Biochemist: The target is lipid-A-disaccharide synthase from Acetobacteraceae, possibly one domain of it: MQRVFYERKMVENTPQPLIWILAGEASGDVLGARLMHAIRAQNPTIRFAGVGGPRMEEEGLQSLFPMRDLAVMGLVEILPRIRALSARLDQAVTHIKAVKPDLVVTIDSPGFTLRLLRRIAGLGVLRVHYVAPKYGRGGNSG

The starting nanobody, numbered sequentially along its chain, is: DVQLQASGGGSVQAGGSLRLSCVASQNISGWFSMGWYRQVPGSQRERVALILSPLIGYAGSVEGRFTISRDNAKNSIYLQMNNLKPEDSAVYYCRAGKYRLYWGQGTQVTVSS

Structural biologist: All structures and binding effects here are computed with a model, not measured.

Biochemist: I only have budget for variants that improve binding. Does L52→I in the binder qualify?

Structural biologist: It doesn't; predicted binding is flat. In CDR2, L52 rests against target I19 and L103. Isoleucine keeps both and adds target P17, while binder L50 reaches target L103 and the backbone of binder Y99 hydrogen-bonds to target Q16. These additions bring no clear benefit, so either aliphatic side chain seems to suit this hydrophobic patch. The starting design remains the running best.

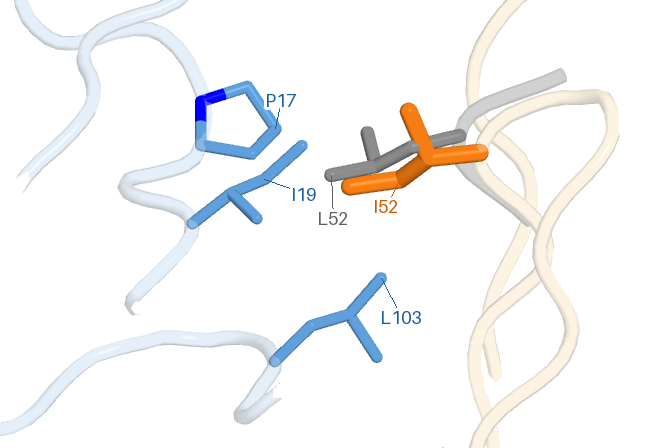
L52→I beside target P17, I19 and L103, with the old side chain gray, the new one orange and target residues blue. Each close-up shows one of several predicted models, with close polar atoms joined by dashes; the discussion ignores those that don't recur across predictions.

Biochemist: Would R100→S be considered an affinity-maturing change?

Structural biologist: No, predicted affinity stays flat. R100 in CDR3 only grazes target V11, and serine makes no lasting contact. The long, charged side chain apparently contributes little. The replacement is not kept.

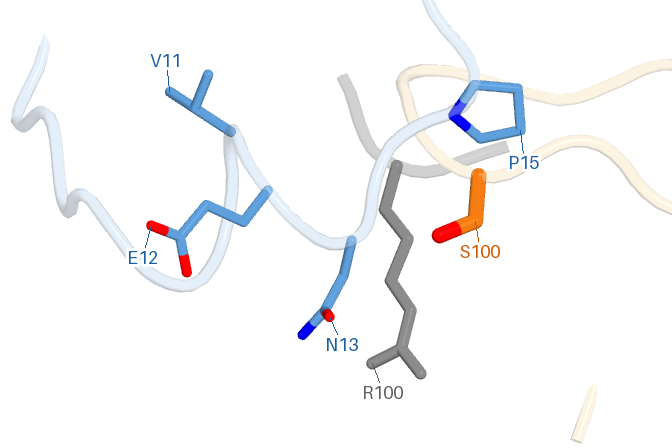
R100→S near target V11, E12, N13 and P15.

Biochemist: Does L52→A + L101→D leave binding unchanged?

Structural biologist: No, predicted binding goes down. Alanine gives up the packing on target I19 and L103. In CDR3, where L101 has no stable contact, aspartate touches target T14 and forms a backbone hydrogen bond with it. Other contacts appear, including binder S33 and L50 against target P17, but the backbone bond between binder Y58 and target R127 disappears. Lost hydrophobic packing may outweigh the gains, though neither replacement is tested alone.

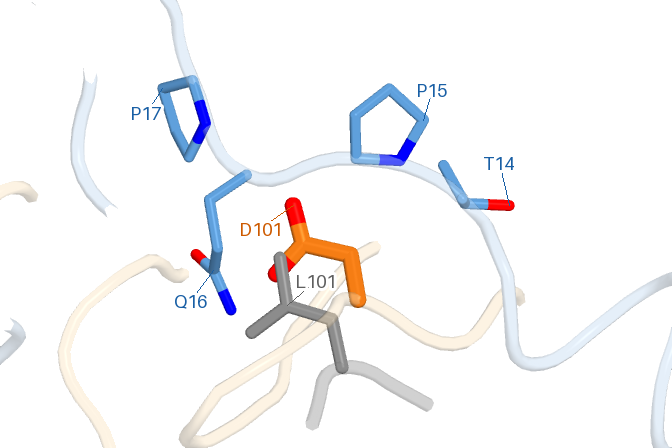
L101→D alongside target T14, P15, Q16 and P17.

Biochemist: Can you tell me whether G57→D damages the interface?

Structural biologist: Yes, predicted binding suffers badly, and the model cannot place the binder reliably. G57 in CDR2 lies in light contact with target L103, L126 and R127, right beside the backbone bond made by binder Y58. Such a close approach probably leaves little room for a side chain, particularly a charged one next to leucines.

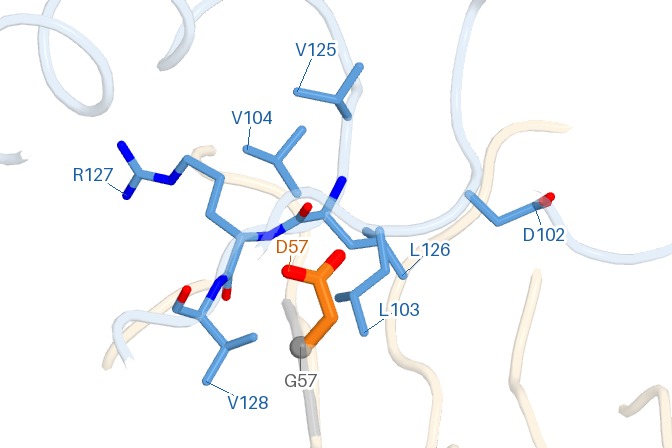
G57→D laid onto the earlier design's pose, near target L103, L126 and R127.

Biochemist: Does L55→F earn a place in my budget?

Structural biologist: It doesn't; predicted binding falls sharply. L55 in CDR2 nestles among target L35 and I39, on a helix, and L103, on a strand. With phenylalanine there is no dependable pose. The ring is hydrophobic too, but may be too broad and rigid for that space.

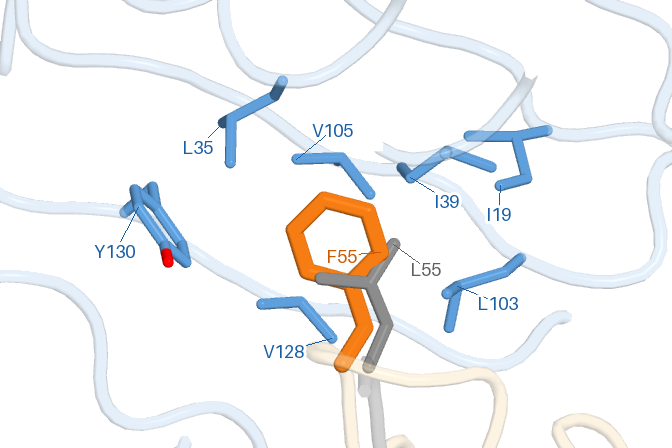
L55→F among target I19, L35, I39, L103 and Y130.

Biochemist: Would S53→Y + G57→M mature affinity?

Structural biologist: No, predicted affinity erodes severely. S53 in CDR2 hydrogen-bonds through its backbone to target Q42, and G57 skims the target strands. With both enlarged, the binder's position becomes uncertain. Crowding at 57 would fit the aspartate result, but tyrosine could contribute too.

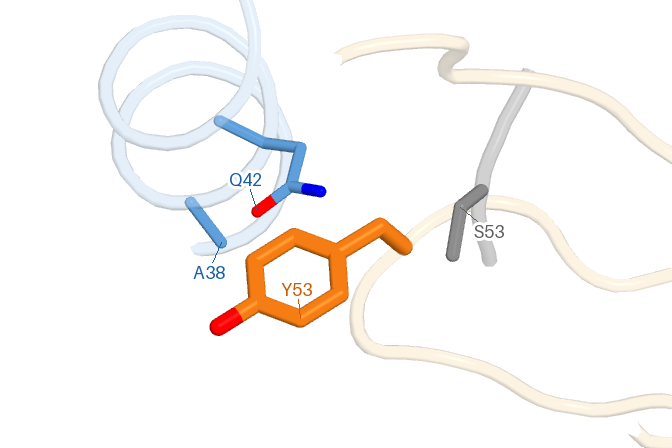
S53→Y next to target A38 and Q42.

Biochemist: Is binding unchanged with G57→L + Y99→H?

Structural biologist: No, predicted binding drops steeply, with no trustworthy arrangement of the complex. Y99 in CDR3 normally leans on target N43, and histidine offers a smaller, more polar ring. Leucine should suit the target leucines near 57 chemically, so space may be the obstacle there. The pair doesn't separate those effects.

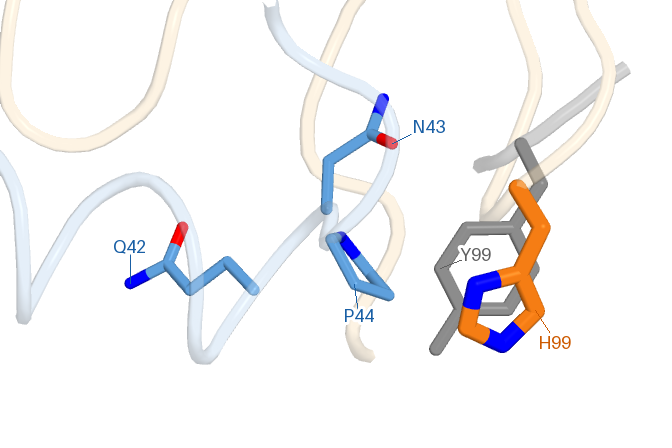
Y99→H near target Q42, N43 and P44.

Biochemist: Does L52→F + L55→S harm the interface?

Structural biologist: Yes, predicted binding suffers greatly, and no convincing pose emerges. Both binder leucines normally meet the hydrophobic surface around target L103. This variant puts a bulky ring at one and a small polar group at the other, plausibly crowding one spot while leaving its neighbor unfilled.

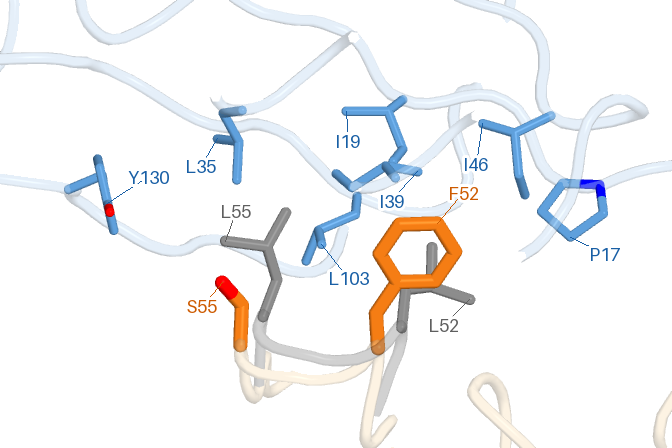
L52→F + L55→S laid onto the earlier design's pose, near target I19, L35, I39 and L103.

Biochemist: Would S53→F + Y99→S qualify as an improvement?

Structural biologist: It wouldn't; predicted binding goes down. F53 lies against target Q42, replacing the backbone hydrogen bond to that residue. S99 loses tyrosine's packing on target N43 and merely brushes target Q16. Either loss could matter along this polar edge.

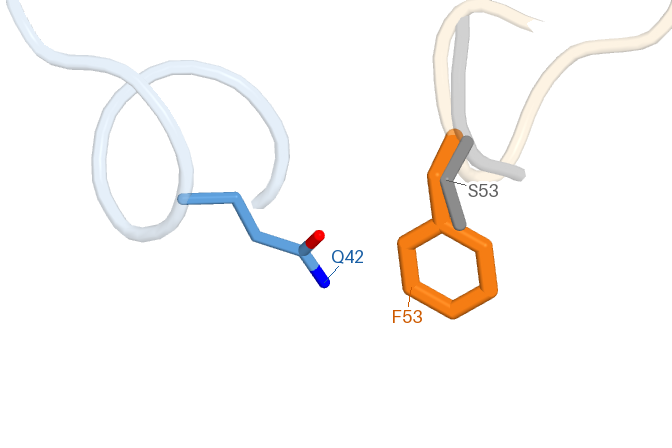
S53→F beside target Q42.

Biochemist: Is L50→F + L101→I affinity-maturing?

Structural biologist: No, predicted affinity is far weaker, and the model finds no reliable placement. L50 in CDR2 sits against target D102 and L126, whereas L101 has no persistent partner. That makes a poorly fitting ring at 50 the likelier cause, although it isn't isolated.

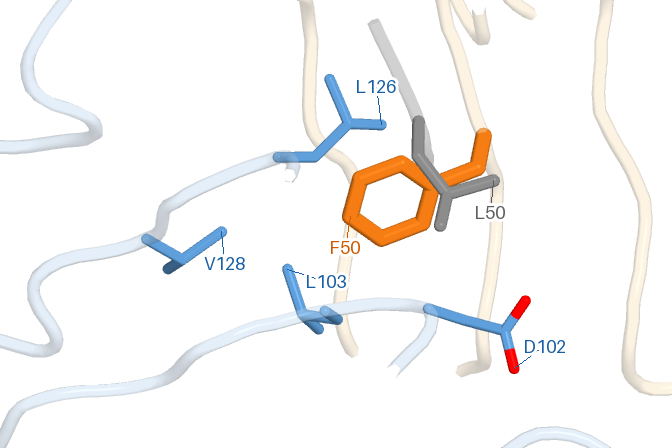
L50→F near target D102, L103, L126 and V128.

Biochemist: Does L55→W leave binding where it is?

Structural biologist: No, predicted binding falls a long way. Leucine's fit against target L35, I39 and L103 gives way to an uncertain pose. Both aromatic replacements at 55 now have this effect on their own, suggesting that shape matters here as well as hydrophobicity.

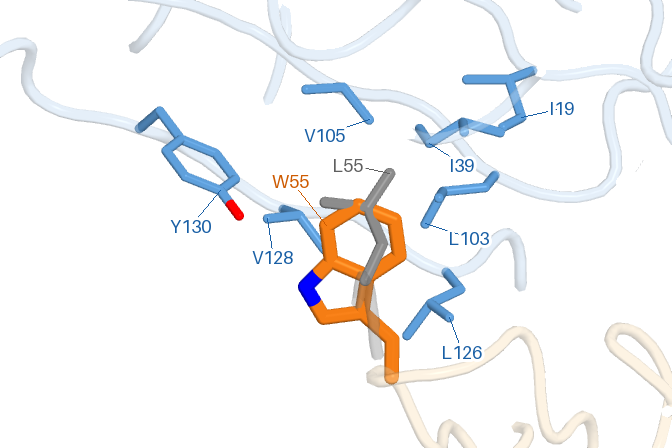
L55→W among target I19, I39, L103, V105 and Y130.

Biochemist: Would G57→W damage the interface?

Structural biologist: Yes, predicted binding suffers heavily. The largest side chain now occupies the spot where glycine skims target L103, L126 and R127, and no credible pose remains. Acidic, aliphatic and aromatic residues at 57 all accompany large losses, pointing to a lack of room or a backbone shape that needs glycine.

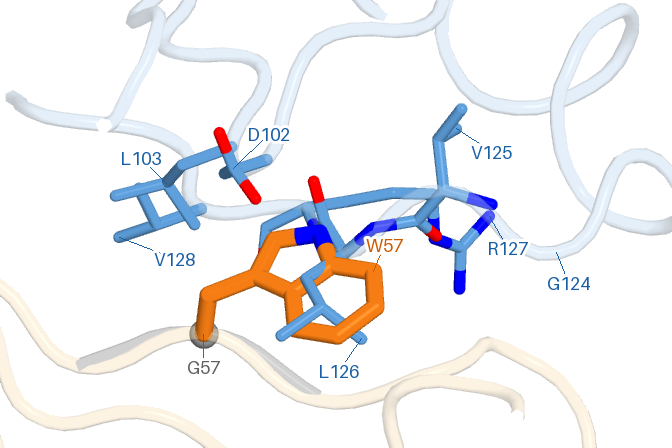
G57→W laid onto the earlier design's pose, near target L103, L126 and R127.

Biochemist: Is Y58→D + Y99→Q worth my budget?

Structural biologist: It isn't; predicted binding is much weaker, with the binder's placement unresolved. Y58 in CDR2 bonds backbone to backbone with target R127, and Y99 covers target N43. Aspartate could in principle keep a backbone bond, so the contacts don't fully explain the loss, and either replacement may be responsible.

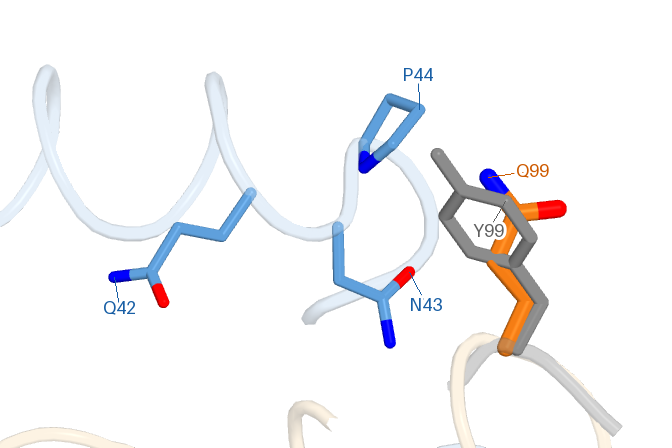
Y99→Q laid onto the earlier design's pose, near target Q42, N43 and P44.

Biochemist: Would P54→Q count as affinity-maturing?

Structural biologist: Yes, it is predicted to mature affinity. Position 54 in CDR2 touches target L35 with either residue. The contact changes are next door, where binder S53 gains packing on target I39 and loses its backbone bond to target Q42. Removing proline's backbone constraint may let the loop settle better against the helix. This variant becomes the running best.

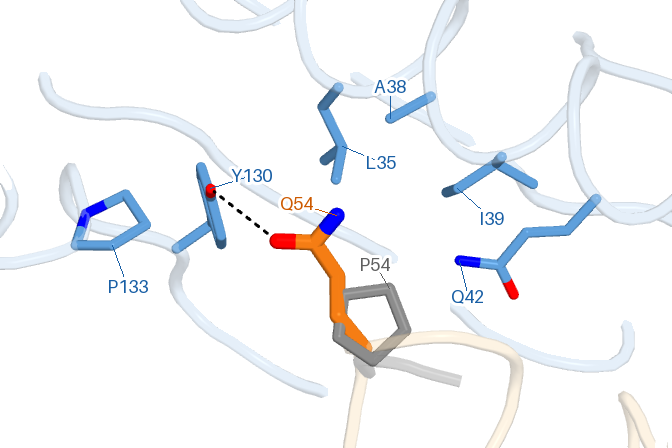
P54→Q beside target L35, A38, I39 and Q42.

Biochemist: On that background, does L52→I + L101→Y leave binding unchanged?

Structural biologist: No, predicted binding goes up. I52 again adds target P17 to I19 and L103. Unlike the leucine it replaces, Y101 engages the target, packing against Q16 and P17 and hydrogen-bonding to Q16. Binder K98 also gains a hydrogen bond to the backbone of target Q42, and binder Y99 reaches target T45.

Tyrosine suits a loop offering both a proline ring and polar partners. Since L52→I is neutral in the starting design, Y101 may supply the gain, but it is not tested alone. Both join Q54 in the running best.

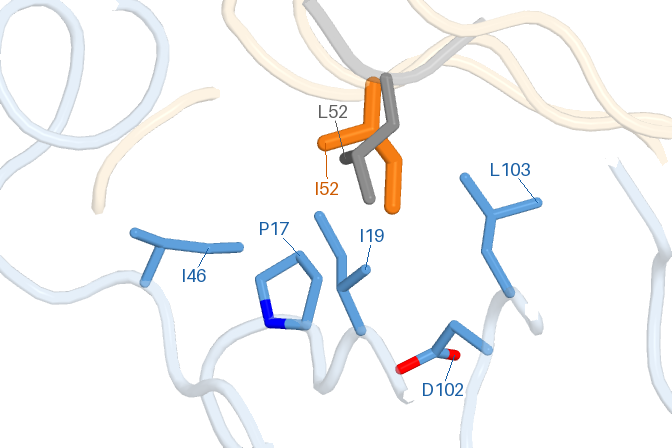
L52→I with target P17, I19, I46 and L103.

Biochemist: Can you tell me whether F32→W hurts the interface?

Structural biologist: Yes, predicted binding suffers badly. F32 in CDR1 fits against target I39, Q42, N43 and I46. Tryptophan keeps N43 and I46 and touches P17, but loses I39 and Q42. Binder K98 also loses its bond to the backbone of target Q42. The larger ring seems unable to sit as well against the helix end, so F32 stays.

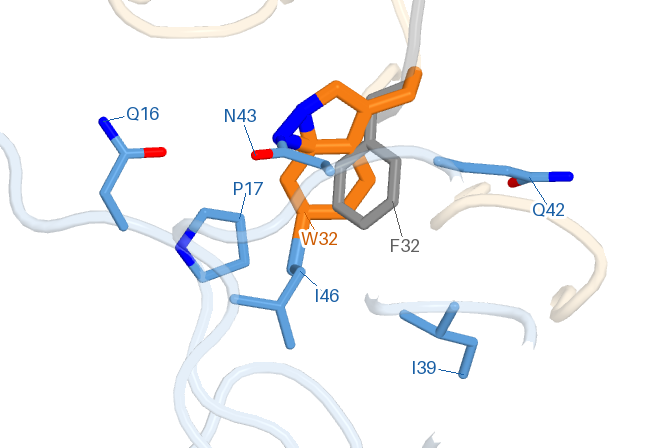
F32→W among target P17, I39, Q42, N43 and I46.

Biochemist: Does S33→L qualify for my budget?

Structural biologist: It qualifies; predicted binding goes up. S33 in CDR1 has only a glancing contact with target P17, whereas leucine packs against it. Binder I52 loses its contact with target I19, but the added nonpolar cover on the proline ring apparently outweighs that. This becomes the running best.

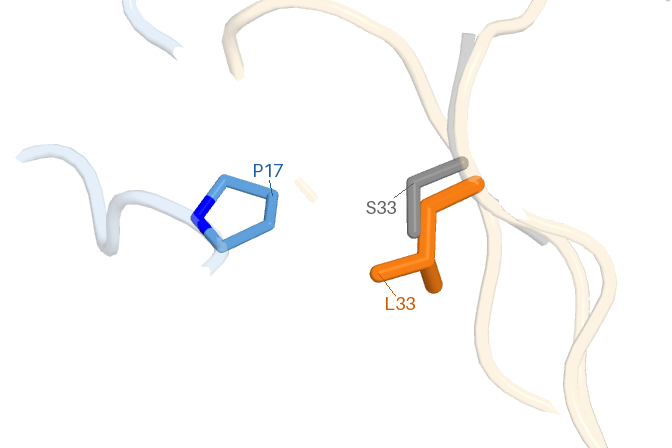
S33→L beside target P17.

Biochemist: Which design is best overall?

Structural biologist: The one carrying S33→L + L52→I + P54→Q + L101→Y. It has a confidently modelled interface and is predicted to bind far better than the start: DVQLQASGGGSVQAGGSLRLSCVASQNISGWFLMGWYRQVPGSQRERVALIISQLIGYAGSVEGRFTISRDNAKNSIYLQMNNLKPEDSAVYYCRAGKYRYYWGQGTQVTVSS

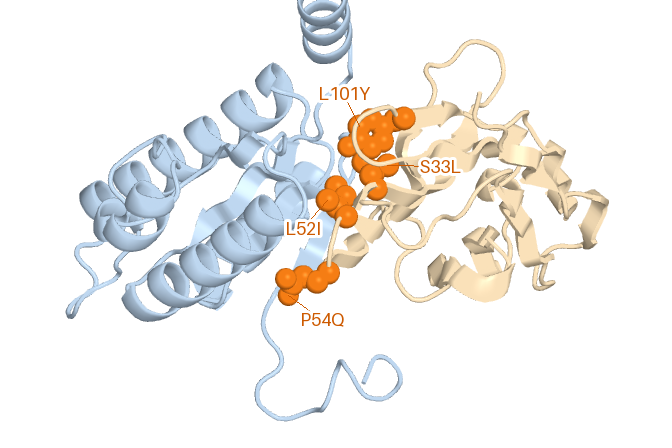
The final complex, with the target pale blue, the binder pale orange and side chains that differ from the start as orange spheres.

Biochemist: What does this target want from a binder?

Structural biologist: The predictions favor closely fitted hydrophobic side chains at the center. Binder L55 meets target L35, I39, L103 and Y130, I52 meets target L103, and L50 meets target D102 and L126. Phenylalanine at binder 32 spans target P17, I39, Q42, N43 and I46.

Around that center, they favor leucine at binder 33 against target P17 and glutamine over proline at 54. The best design also has binder Y101 against target P15 and P17, Y99 against target N43 and T45, and S53 hydrogen-bonded to target Q42.

Binder R47 and E63, both in the framework, form salt bridges with target D102 and R127 respectively, though neither is varied. Backbone bonds link binder Y58 to target R127 and binder K98 to target N43.

The predictions argue for keeping glycine at binder 57 and avoiding aromatic rings at 55 or tryptophan at 32. Rings at 50, 52 or 53, alanine at 52, serine at 55 and replacements of Y58 or Y99 also fare poorly, but only paired variants support those cautions.